# Mutating a minibinder against an RHS-family protein

The target was an RHS-family protein from Bacillales.

Target sequence: MPKSLIDTKPKNSPAPDKWVKKGGTITIKEDGVWEYTNKKGQTVRYIDGYPDFSPYAHPKVQPVHIEFGHPINRPQDYKLANIKAGLSENSEPPVPSLNRPPSGYVWHHYQDGKTMVLVDKKVHAEFTHSGGISKTKELMRGE

Starting binder sequence: MTEKQLMESYRVFQEEAQKLKKQGADEDDMVEAAVKIQRQFGFTNADIEDTMFYYLDYAHEVLNQ

Predicted complex (target, then binder):
Amino acid sequence: MPKSLIDTKPKNSPAPDKWVKKGGTITIKEDGVWEYTNKKGQTVRYIDGYPDFSPYAHPKVQPVHIEFGHPINRPQDYKLANIKAGLSENSEPPVPSLNRPPSGYVWHHYQDGKTMVLVDKKVHAEFTHSGGISKTKELMRGE
Amino acid sequence: MTEKQLMESYRVFQEEAQKLKKQGADEDDMVEAAVKIQRQFGFTNADIEDTMFYYLDYAHEVLNQ
Repeated sequence: MPKSLIDTKPKNSPAPDKWVKKGGTITIKEDGVWEYTNKKGQTVRYIDGYPDFSPYAHPKVQPVHIEFGHPINRPQDYKLANIKAGLSENSEPPVPSLNRPPSGYVWHHYQDGKTMVLVDKKVHAEFTHSGGISKTKELMRGE
Repeated sequence: MTEKQLMESYRVFQEEAQKLKKQGADEDDMVEAAVKIQRQFGFTNADIEDTMFYYLDYAHEVLNQ
């Protein structure tokens, strides 16, 4: 991919060369929207520089509005989101504790400054910080 | 780890991540800092695996400001 095109990528999107190197594809639509697709065929659209994770939202847990921390306080914001969504250790899906998400999911802070969306954890991680989990595992092993 | 340990380590990481950004740090530097801070708070490997996404999401936000 030419460098001049790479420099126009959506602000919060993966680095295009690294994405393609690991088997991903990128489509730039006529309206300027970038679509990143992983090896599994999962696609995330980047709209105004932000990922649209709505196709990967939990099927039963609706988005909720909370008052975000300032600065954003993820463990506290997760607690507020769980409460607003009616989630507890005994709900369906259950949470391990009020400041933790349901297994396999994360709460995504939407760019509107108030909405939390419960999103597939692996999709969210791959499209936001794709190398960070692997690096964490390396450090825990002492490599 | 406890809720108090999670909240305090996350706040400490937020401050460190901002400082690292000013120094030109990248994502790998942010990850190293997060693991170091979590270890200082007594996190086990299981604790780190379970909670690292909080720190990575913040690092992503900081690096894209």

All structures and outcomes here were predicted computationally, and none was checked by experiment.

Round 1. The starting binder, the first parent, received Leu6Tyr in helix 1 and Tyr58Arg and Glu61Lys in helix 3. Leu6 had rested on target Pro75, while Tyr58 grazed target Arg74 and Glu61 formed a salt bridge with it. The predicted interface after these mutations was plausibly less stable. The mutant could not be placed reliably, but two new positive charges may have repelled Arg74.

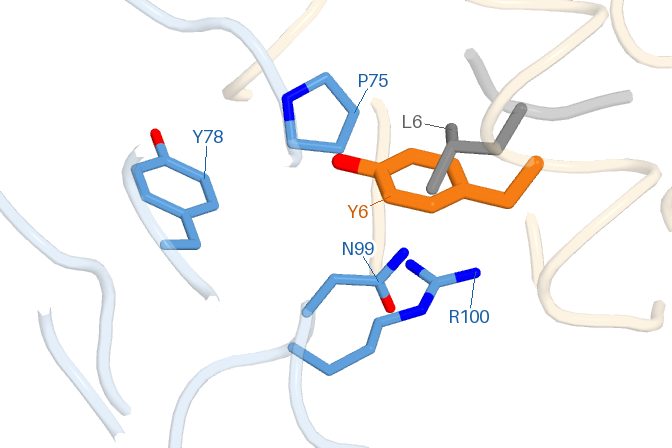
Leu6Tyr near target Pro75 and Asn99, with the old side chain gray, the new one orange and target residues blue. Throughout, dashed lines are the polar contacts of just the one model drawn; the text counts only contacts that most of the models share.

Round 2. Tyr58Glu and His60Asn changed helix 3. Tyr58 had only brushed target Arg74, and His60 had hydrogen-bonded to the backbones of target Asn12 and Thr128. In the prediction, this mutant looked like a large improvement, and it became the parent. Glu58 formed a salt bridge with Arg74, while Asn60 lay against Thr128 without those hydrogen bonds. Better charge pairing may have helped, though neither mutation was tried alone.

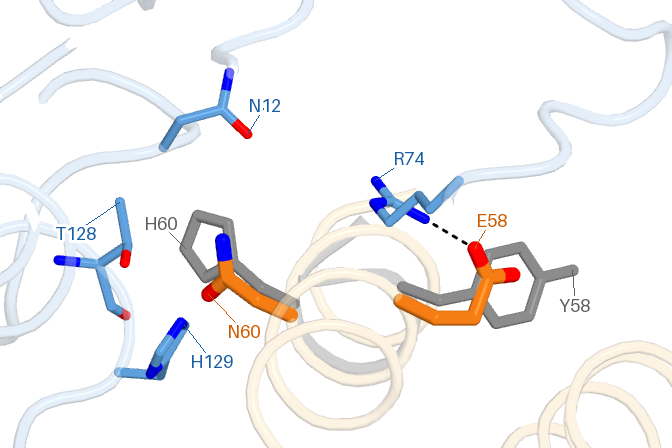
His60Asn and Tyr58Glu with target Asn12, Arg74 and Thr128.

Round 3. Glu3Met and Met7Tyr in helix 1 accompanied Asp57Glu in helix 3. Glu3 had paired with target Lys79, Met7 had covered target Pro75 and Gln76, and Asp57 had touched target Arg74 and hydrogen-bonded to target His129. Owing to these mutations, the modelled complex weakened greatly. Tyr7 kept the old contacts, but Met3 met target Asn99 without a salt bridge. Glu57 paired with Arg74 and lost His129, suggesting that the longer acid fitted less well.

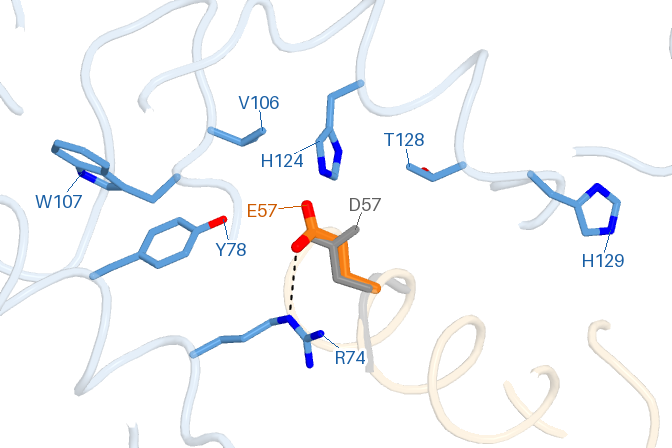
Asp57Glu among target Arg74, His124 and His129.

Round 4. Leu6Met and Glu49Lys replaced the leucine on target Pro75 and a helix 3 glutamate on target Met140. The prediction suggested that they rendered the binder less potent at binding than the parent. Met6 additionally reached target Asn99, but Lys49 scarcely met Met140. A positive charge may have been unwelcome beside this lysine-bearing target helix.

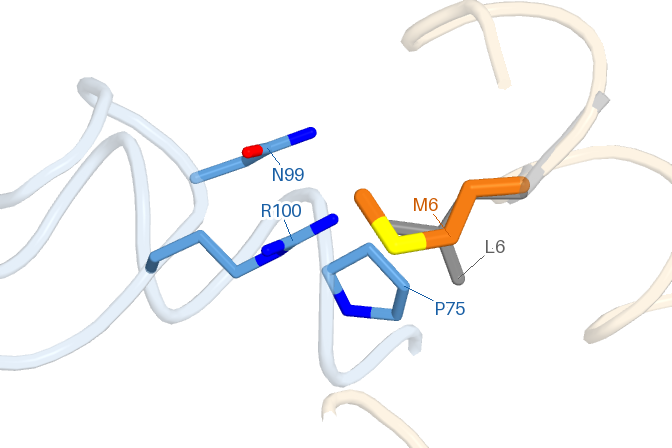
Leu6Met beside target Pro75, Asn99 and Arg100.

Round 5. Val31Met in helix 2 joined Thr51Glu and Asp57Glu in helix 3. Val31 had sat against target Lys135 and Thr136, Thr51 had skimmed target Arg100, and Asp57 had engaged target Arg74 and His129. Predicted affinity turned out much lower. Glu51 paired with Arg100, and Glu57 kept the His129 hydrogen bond this time, so losing that bond could not explain both Asp57Glu outcomes. Met31 shifted to target Gly132 and binder Glu32 lost Lys135, hinting that extra length disturbed helix 2.

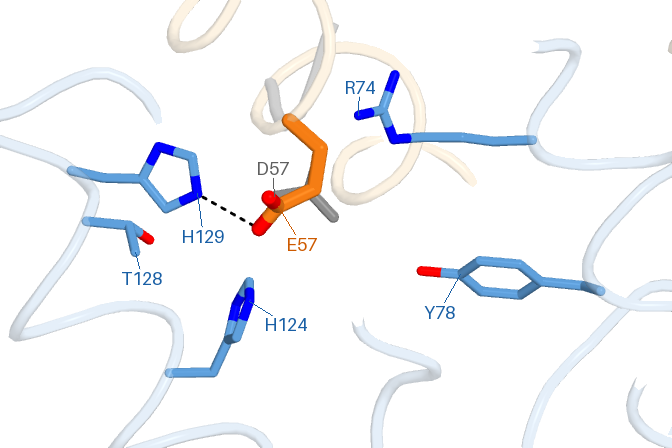
Asp57Glu with target Arg74, His124, Thr128 and His129.

Round 6. Met7Tyr and Val31Met were combined with Glu32Lys in helix 2. Met7 had touched target Pro75 and Gln76, while Val31 leaned on target Lys135 and Glu32 formed a salt bridge with it. Their computed effect was to weaken binding. Tyr7 retained its partners, Met31 again moved to target Gly132, and Lys32 touched only target Leu139. Reversing the charge next to Lys135 probably contributed.

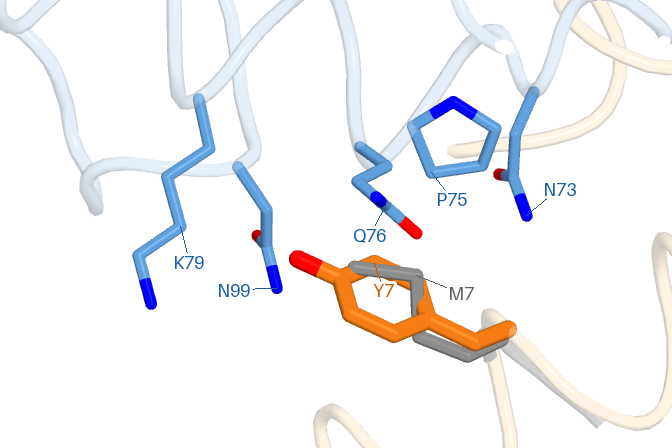
Met7Tyr near target Pro75 and Gln76.

Round 7. Tyr10Glu in helix 1 came with Glu58Gln and the terminal Gln65Tyr. Tyr10 had lain across target Asn73, Arg74 and Pro75, hydrogen-bonding to Arg74. Glu58 had paired with that arginine, and Gln65 had grazed target Lys11. The modelled interface afterward was plausibly far less stable. No dependable arrangement emerged, although removing both an aromatic ring and an established salt bridge could have undone the grip around Arg74.

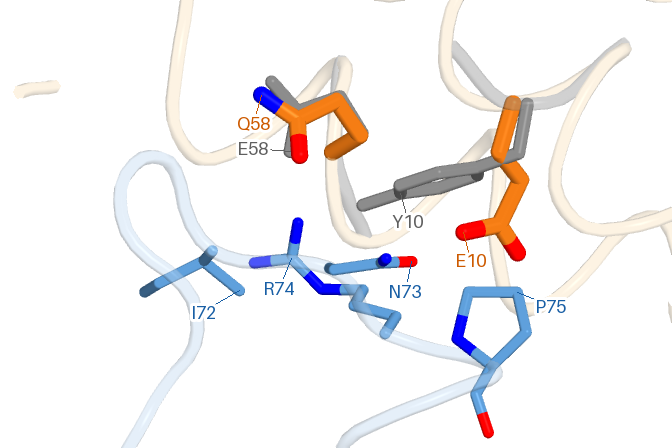
Tyr10Glu and Glu58Gln, overlaid on the parent's pose, with target Asn73, Arg74 and Pro75.

Round 8. Arg11Glu, Asp28Thr and Leu56Phe altered helices 1, 2 and 3, respectively. Arg11 had brushed target Pro71, Asp28 had touched target Lys135, and Leu56 had nestled against target His129, Gly132 and Ile133. Honestly, the mutant looked like a large step backward in the prediction. Glu11 hydrogen-bonded to target Asn73 and Thr28 kept Lys135, but Phe56 lost His129. Perhaps a rigid ring could not follow the surface that leucine fitted.

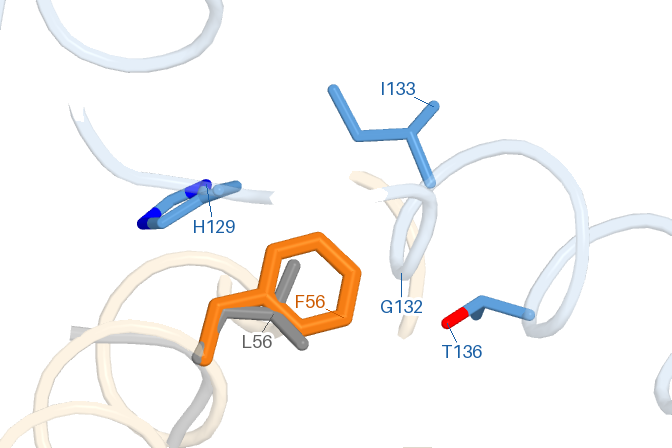
Leu56Phe with target His129, Gly132 and Ile133.

Round 9. Met7Asn and Glu49Leu replaced the methionine on target Pro75 and Gln76 and the glutamate on target Met140. With these mutations, the predicted complex stayed about as stable as before, and the parent was retained. Asn7 hydrogen-bonded to target Asn99, and Leu49 covered target Lys137 as well as Met140. Binder Glu3 gained hydrogen bonds but lost its salt bridge to target Lys79, so gains and losses may have cancelled.

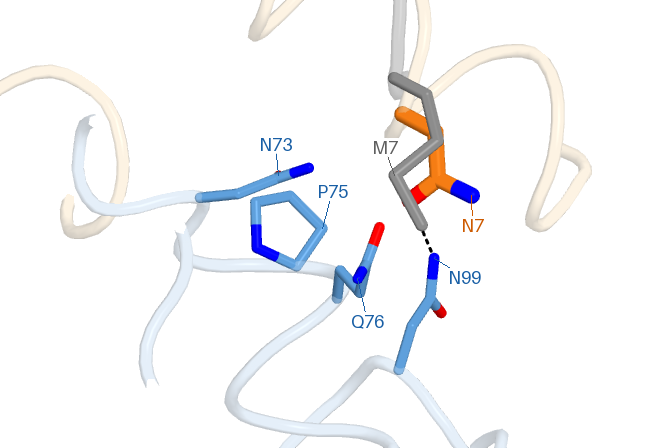
Met7Asn near target Pro75, Gln76 and Asn99.

Round 10. Leu6Met was paired with Asn64Val at the end of helix 3. Leu6 had contacted target Pro75, while Asn64 touched target Asn12 and hydrogen-bonded through its backbone to target Lys11. Relative to the parent, the pair appeared to render the binder far less potent in predicted binding. Met6 again added target Asn99, and Val64 merely rested on Lys11. The lost polar contact may have mattered, but Leu6Met, shared with round 4, was also suspect.

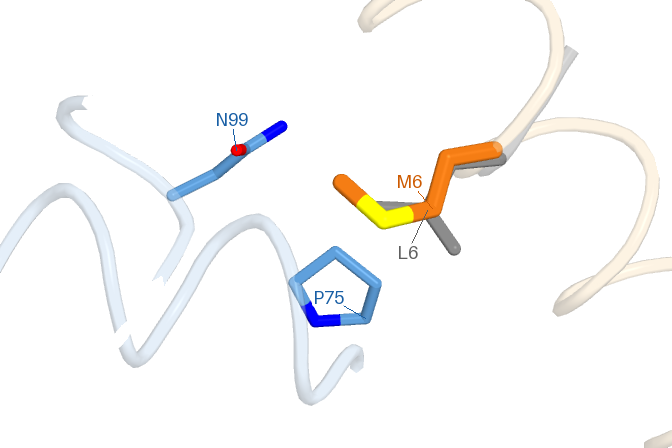
Leu6Met with target Pro75 and Asn99.

Round 11. The mutations were Glu3Phe, Leu6His and Leu56Ala. Glu3 had paired with target Lys79, Leu6 had touched target Pro75, and Leu56 had fitted against target His129, Gly132 and Ile133. Computed affinity turned out far lower. Phe3 spread over Pro75 and its surroundings, and His6 hydrogen-bonded to target Asn99, but Ala56 hardly reached the target. Together with round 8, this suggested that position 56 needed a medium-sized hydrophobic side chain.

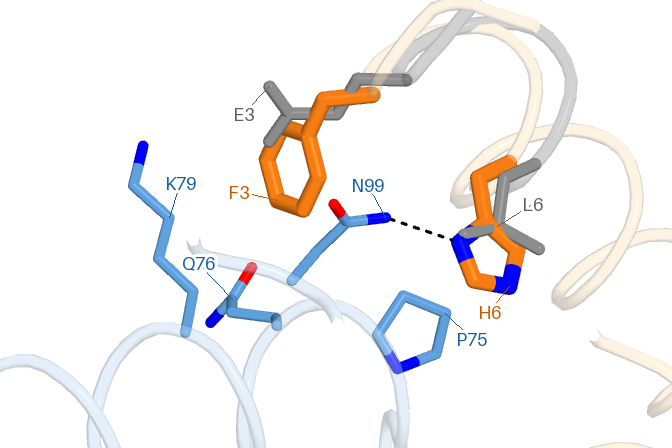
Glu3Phe and Leu6His with target Pro75, Gln76, Lys79 and Asn99.

Round 12. Met7Asn and Glu49Leu were combined with Thr51Val. Met7 had lain on target Pro75 and Gln76, Glu49 on target Met140, and Thr51 at the edge of target Arg100. Their predicted effect was to strengthen binding, and this mutant became the parent. Asn7 and Leu49 repeated their round 9 contacts, leaving Thr51Val as the deciding difference in this background. Val51 still only grazed Arg100, so its contacts did not explain the gain.

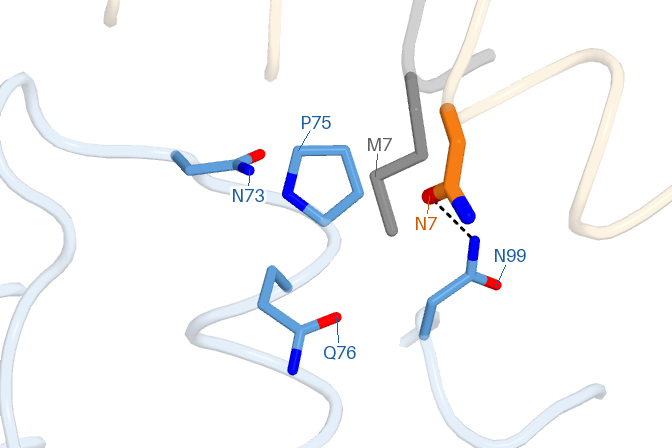
Met7Asn beside target Asn73, Pro75, Gln76 and Asn99.

Round 13. Phe53Tyr and Glu58Leu changed helix 3. Phe53 had sat among target Tyr78, Pro101, Val106 and Lys121, and Glu58 had paired with target Arg74. The predicted interface was plausibly as stable as before, and the parent stayed. Tyr53 exchanged Tyr78 and Pro101 for target His129 and Ile133, while Leu58 only brushed target Ile72. The Glu58 salt bridge was apparently dispensable here, or its loss was offset.

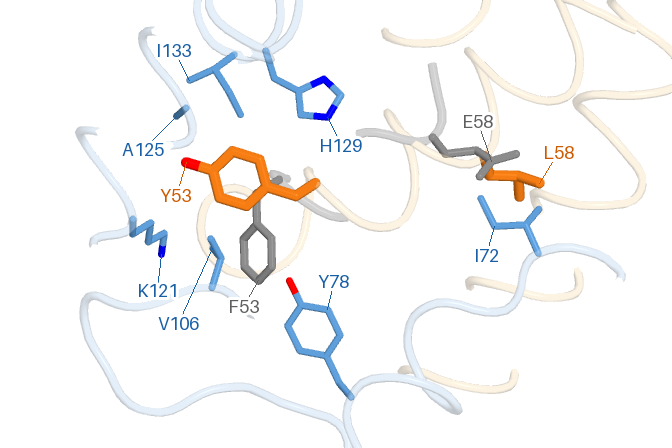
Phe53Tyr and Glu58Leu with target Ile72, Tyr78, Val106 and His129.

Round 14. Arg39Asp in helix 2 and Asp57Lys in helix 3 each reversed a charge. Arg39 had formed a salt bridge with target Glu143, and Asp57 had engaged target Arg74 and His129. As modelled, the mutant looked like a major step backward. Its position on the target was too uncertain to read contacts from. Repulsion was a likely cause, since Asp39 would have faced Glu143 and Lys57 would have faced Arg74.

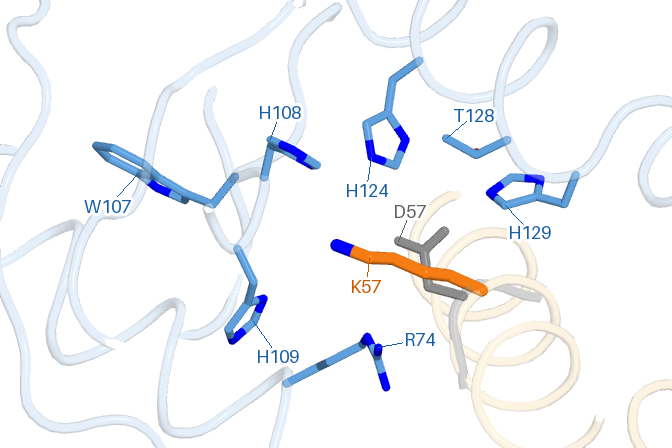
Asp57Lys, overlaid on the parent's pose, near target Arg74, His124 and His129.

Round 15. Gln18Ile in helix 1 accompanied Asn45Lys in helix 3. Gln18 had made no lasting contact, while Asn45 touched target Met140. Following these mutations, the computed complex held together much as before, and neither was kept. Ile18 also lacked a steady partner and Lys45 still met Met140, which probably explained the tolerance.

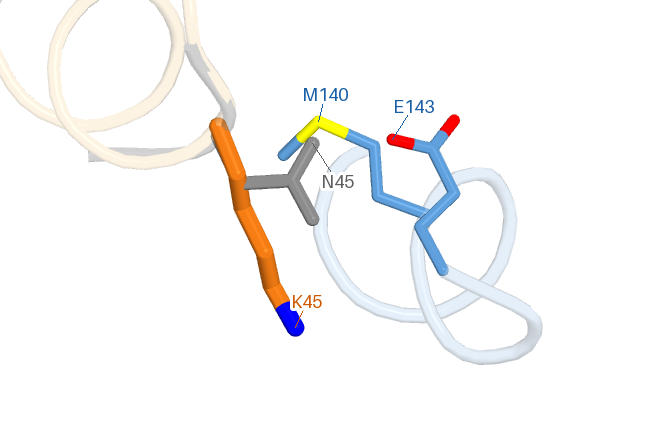
Asn45Lys near target Met140 and Glu143.

Round 16. Asp28Glu in helix 2 and Ile48Lys in helix 3 replaced residues resting on target Lys135 and Met140, respectively. The prediction suggested that they left the binder less potent at binding than the parent. Glu28 lost steady contact, while Lys48 still reached Met140. Binder Val31 and Glu32 lost target Thr136 and Leu139, respectively, so packing along that target helix may have loosened.

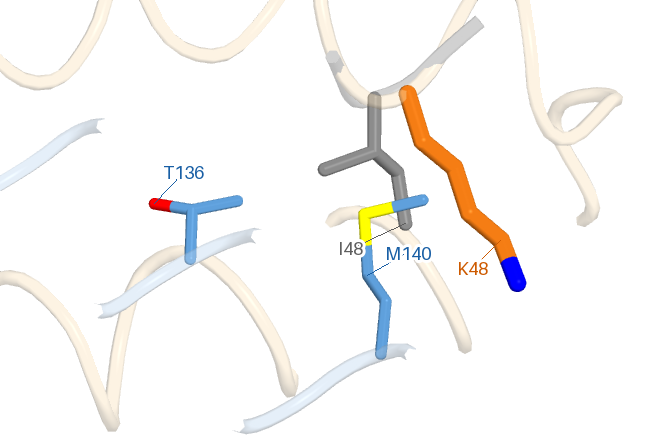
Ile48Lys with target Thr136 and Met140.

Round 17. Leu6Thr and Val31Lys replaced two hydrophobic residues. In this parent, Leu6 had touched target Pro75 and Arg100, and Val31 had touched target Lys135 and Thr136. Expected affinity turned out much lower. Thr6 kept only Pro75, Lys31 traded Thr136 for target Gly132, and binder Glu3 lost hydrogen bonds to target Leu98 and Asn99. Thinner packing and a positive charge beside Lys135 could both have contributed.

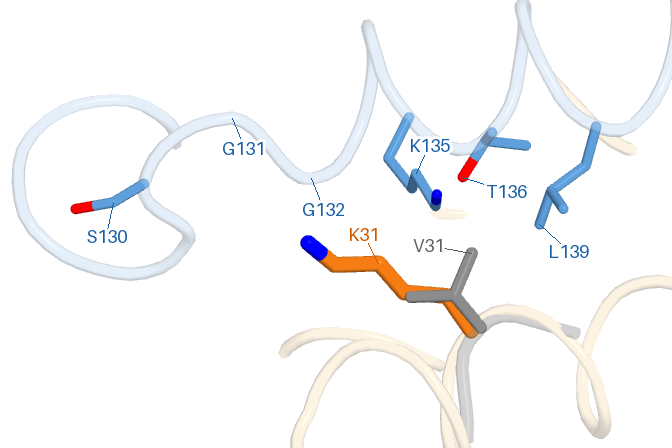
Val31Lys among target Gly132, Lys135 and Thr136.

Round 18. Arg11Leu was paired with Phe53His. Arg11 had no consistent partner in this parent, and Phe53 had occupied the site lined by target Tyr78, Pro101, Val106 and Lys121. What the pair did to predicted binding was strengthen it, and the mutant became the parent. Leu11 skimmed target Asn73, while His53 kept all but Pro101 and added a hydrogen bond to Tyr78. A smaller, polar ring may have suited this partly polar site, though neither mutation was isolated.

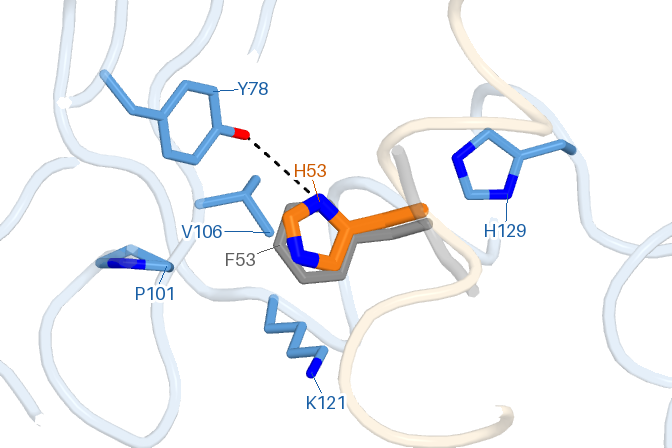
Phe53His with target Tyr78, Pro101, Val106 and Lys121.

Round 19. Glu27Asp and Val31Ile changed helix 2. Glu27 had grazed target His129 and Gly132, and Val31 had rested on target Lys135 and Thr136. The modelled interface was plausibly about as stable as before, so the parent remained. Asp27 had no steady partner, Ile31 kept Lys135, and binder Glu32 lost its salt bridge to that lysine. The contacts did not explain why these losses cost so little, though isoleucine did preserve valine's branched, hydrophobic character.

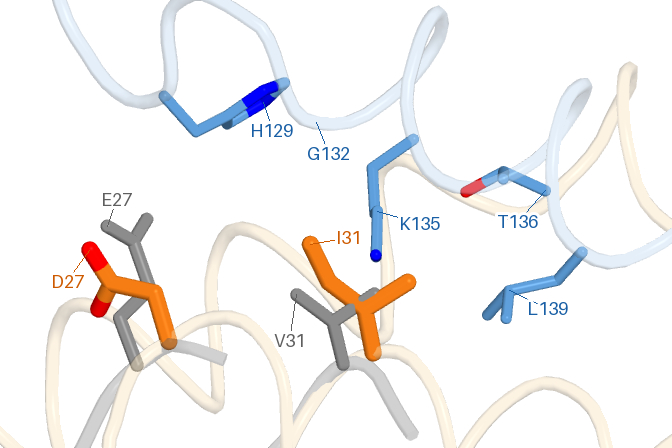
Val31Ile and Glu27Asp near target His129, Gly132, Lys135 and Thr136.

The best design was the round 18 mutant, which carried Met7Asn, Arg11Leu, Glu49Leu, Thr51Val, Phe53His, Tyr58Glu and His60Asn. It was predicted to bind far better than the starting binder, with a confidently modelled interface.

Final binder sequence: MTEKQLNESYLVFQEEAQKLKKQGADEDDMVEAAVKIQRQFGFTNADILDVMHYYLDEANEVLNQ

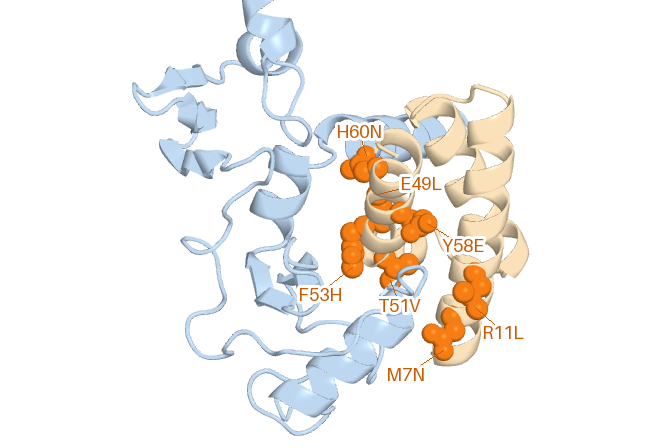
The final complex, with the target pale blue, the binder pale orange and side chains that differ from the start as orange spheres.

Around target Arg74 and Pro75, the predictions favored aromatic and aliphatic packing from binder Tyr10, Tyr54 and Leu6, with acids alongside. Every mutant that replaced Leu6 or Asp57 fared worse, whereas Glu58 seemed more negotiable. Binder Glu3 and Asn7 supplied hydrogen bonds to the target loop around Asn99, and Asp50 paired with target Arg100 and Lys121. Binder position 53 accommodated several rings, with histidine bonding to target Tyr78 in the best design, and valine was preferred to threonine at 51.

Along the target helix from Gly132 to Met140, the predictions favored a hydrophobic binder face: a compact branched residue at 31, leucine at 56, and Val35, Ile48, Leu49 and Met52, edged by Asp28 and Glu32 near target Lys135. They disfavored positive charges facing target Arg74 or Lys135, long side chains at binder position 31, and a much larger or smaller one at 56. These preferences were inferred from mutations made in groups, and new contacts alone were a poor guide to whether predicted binding improved.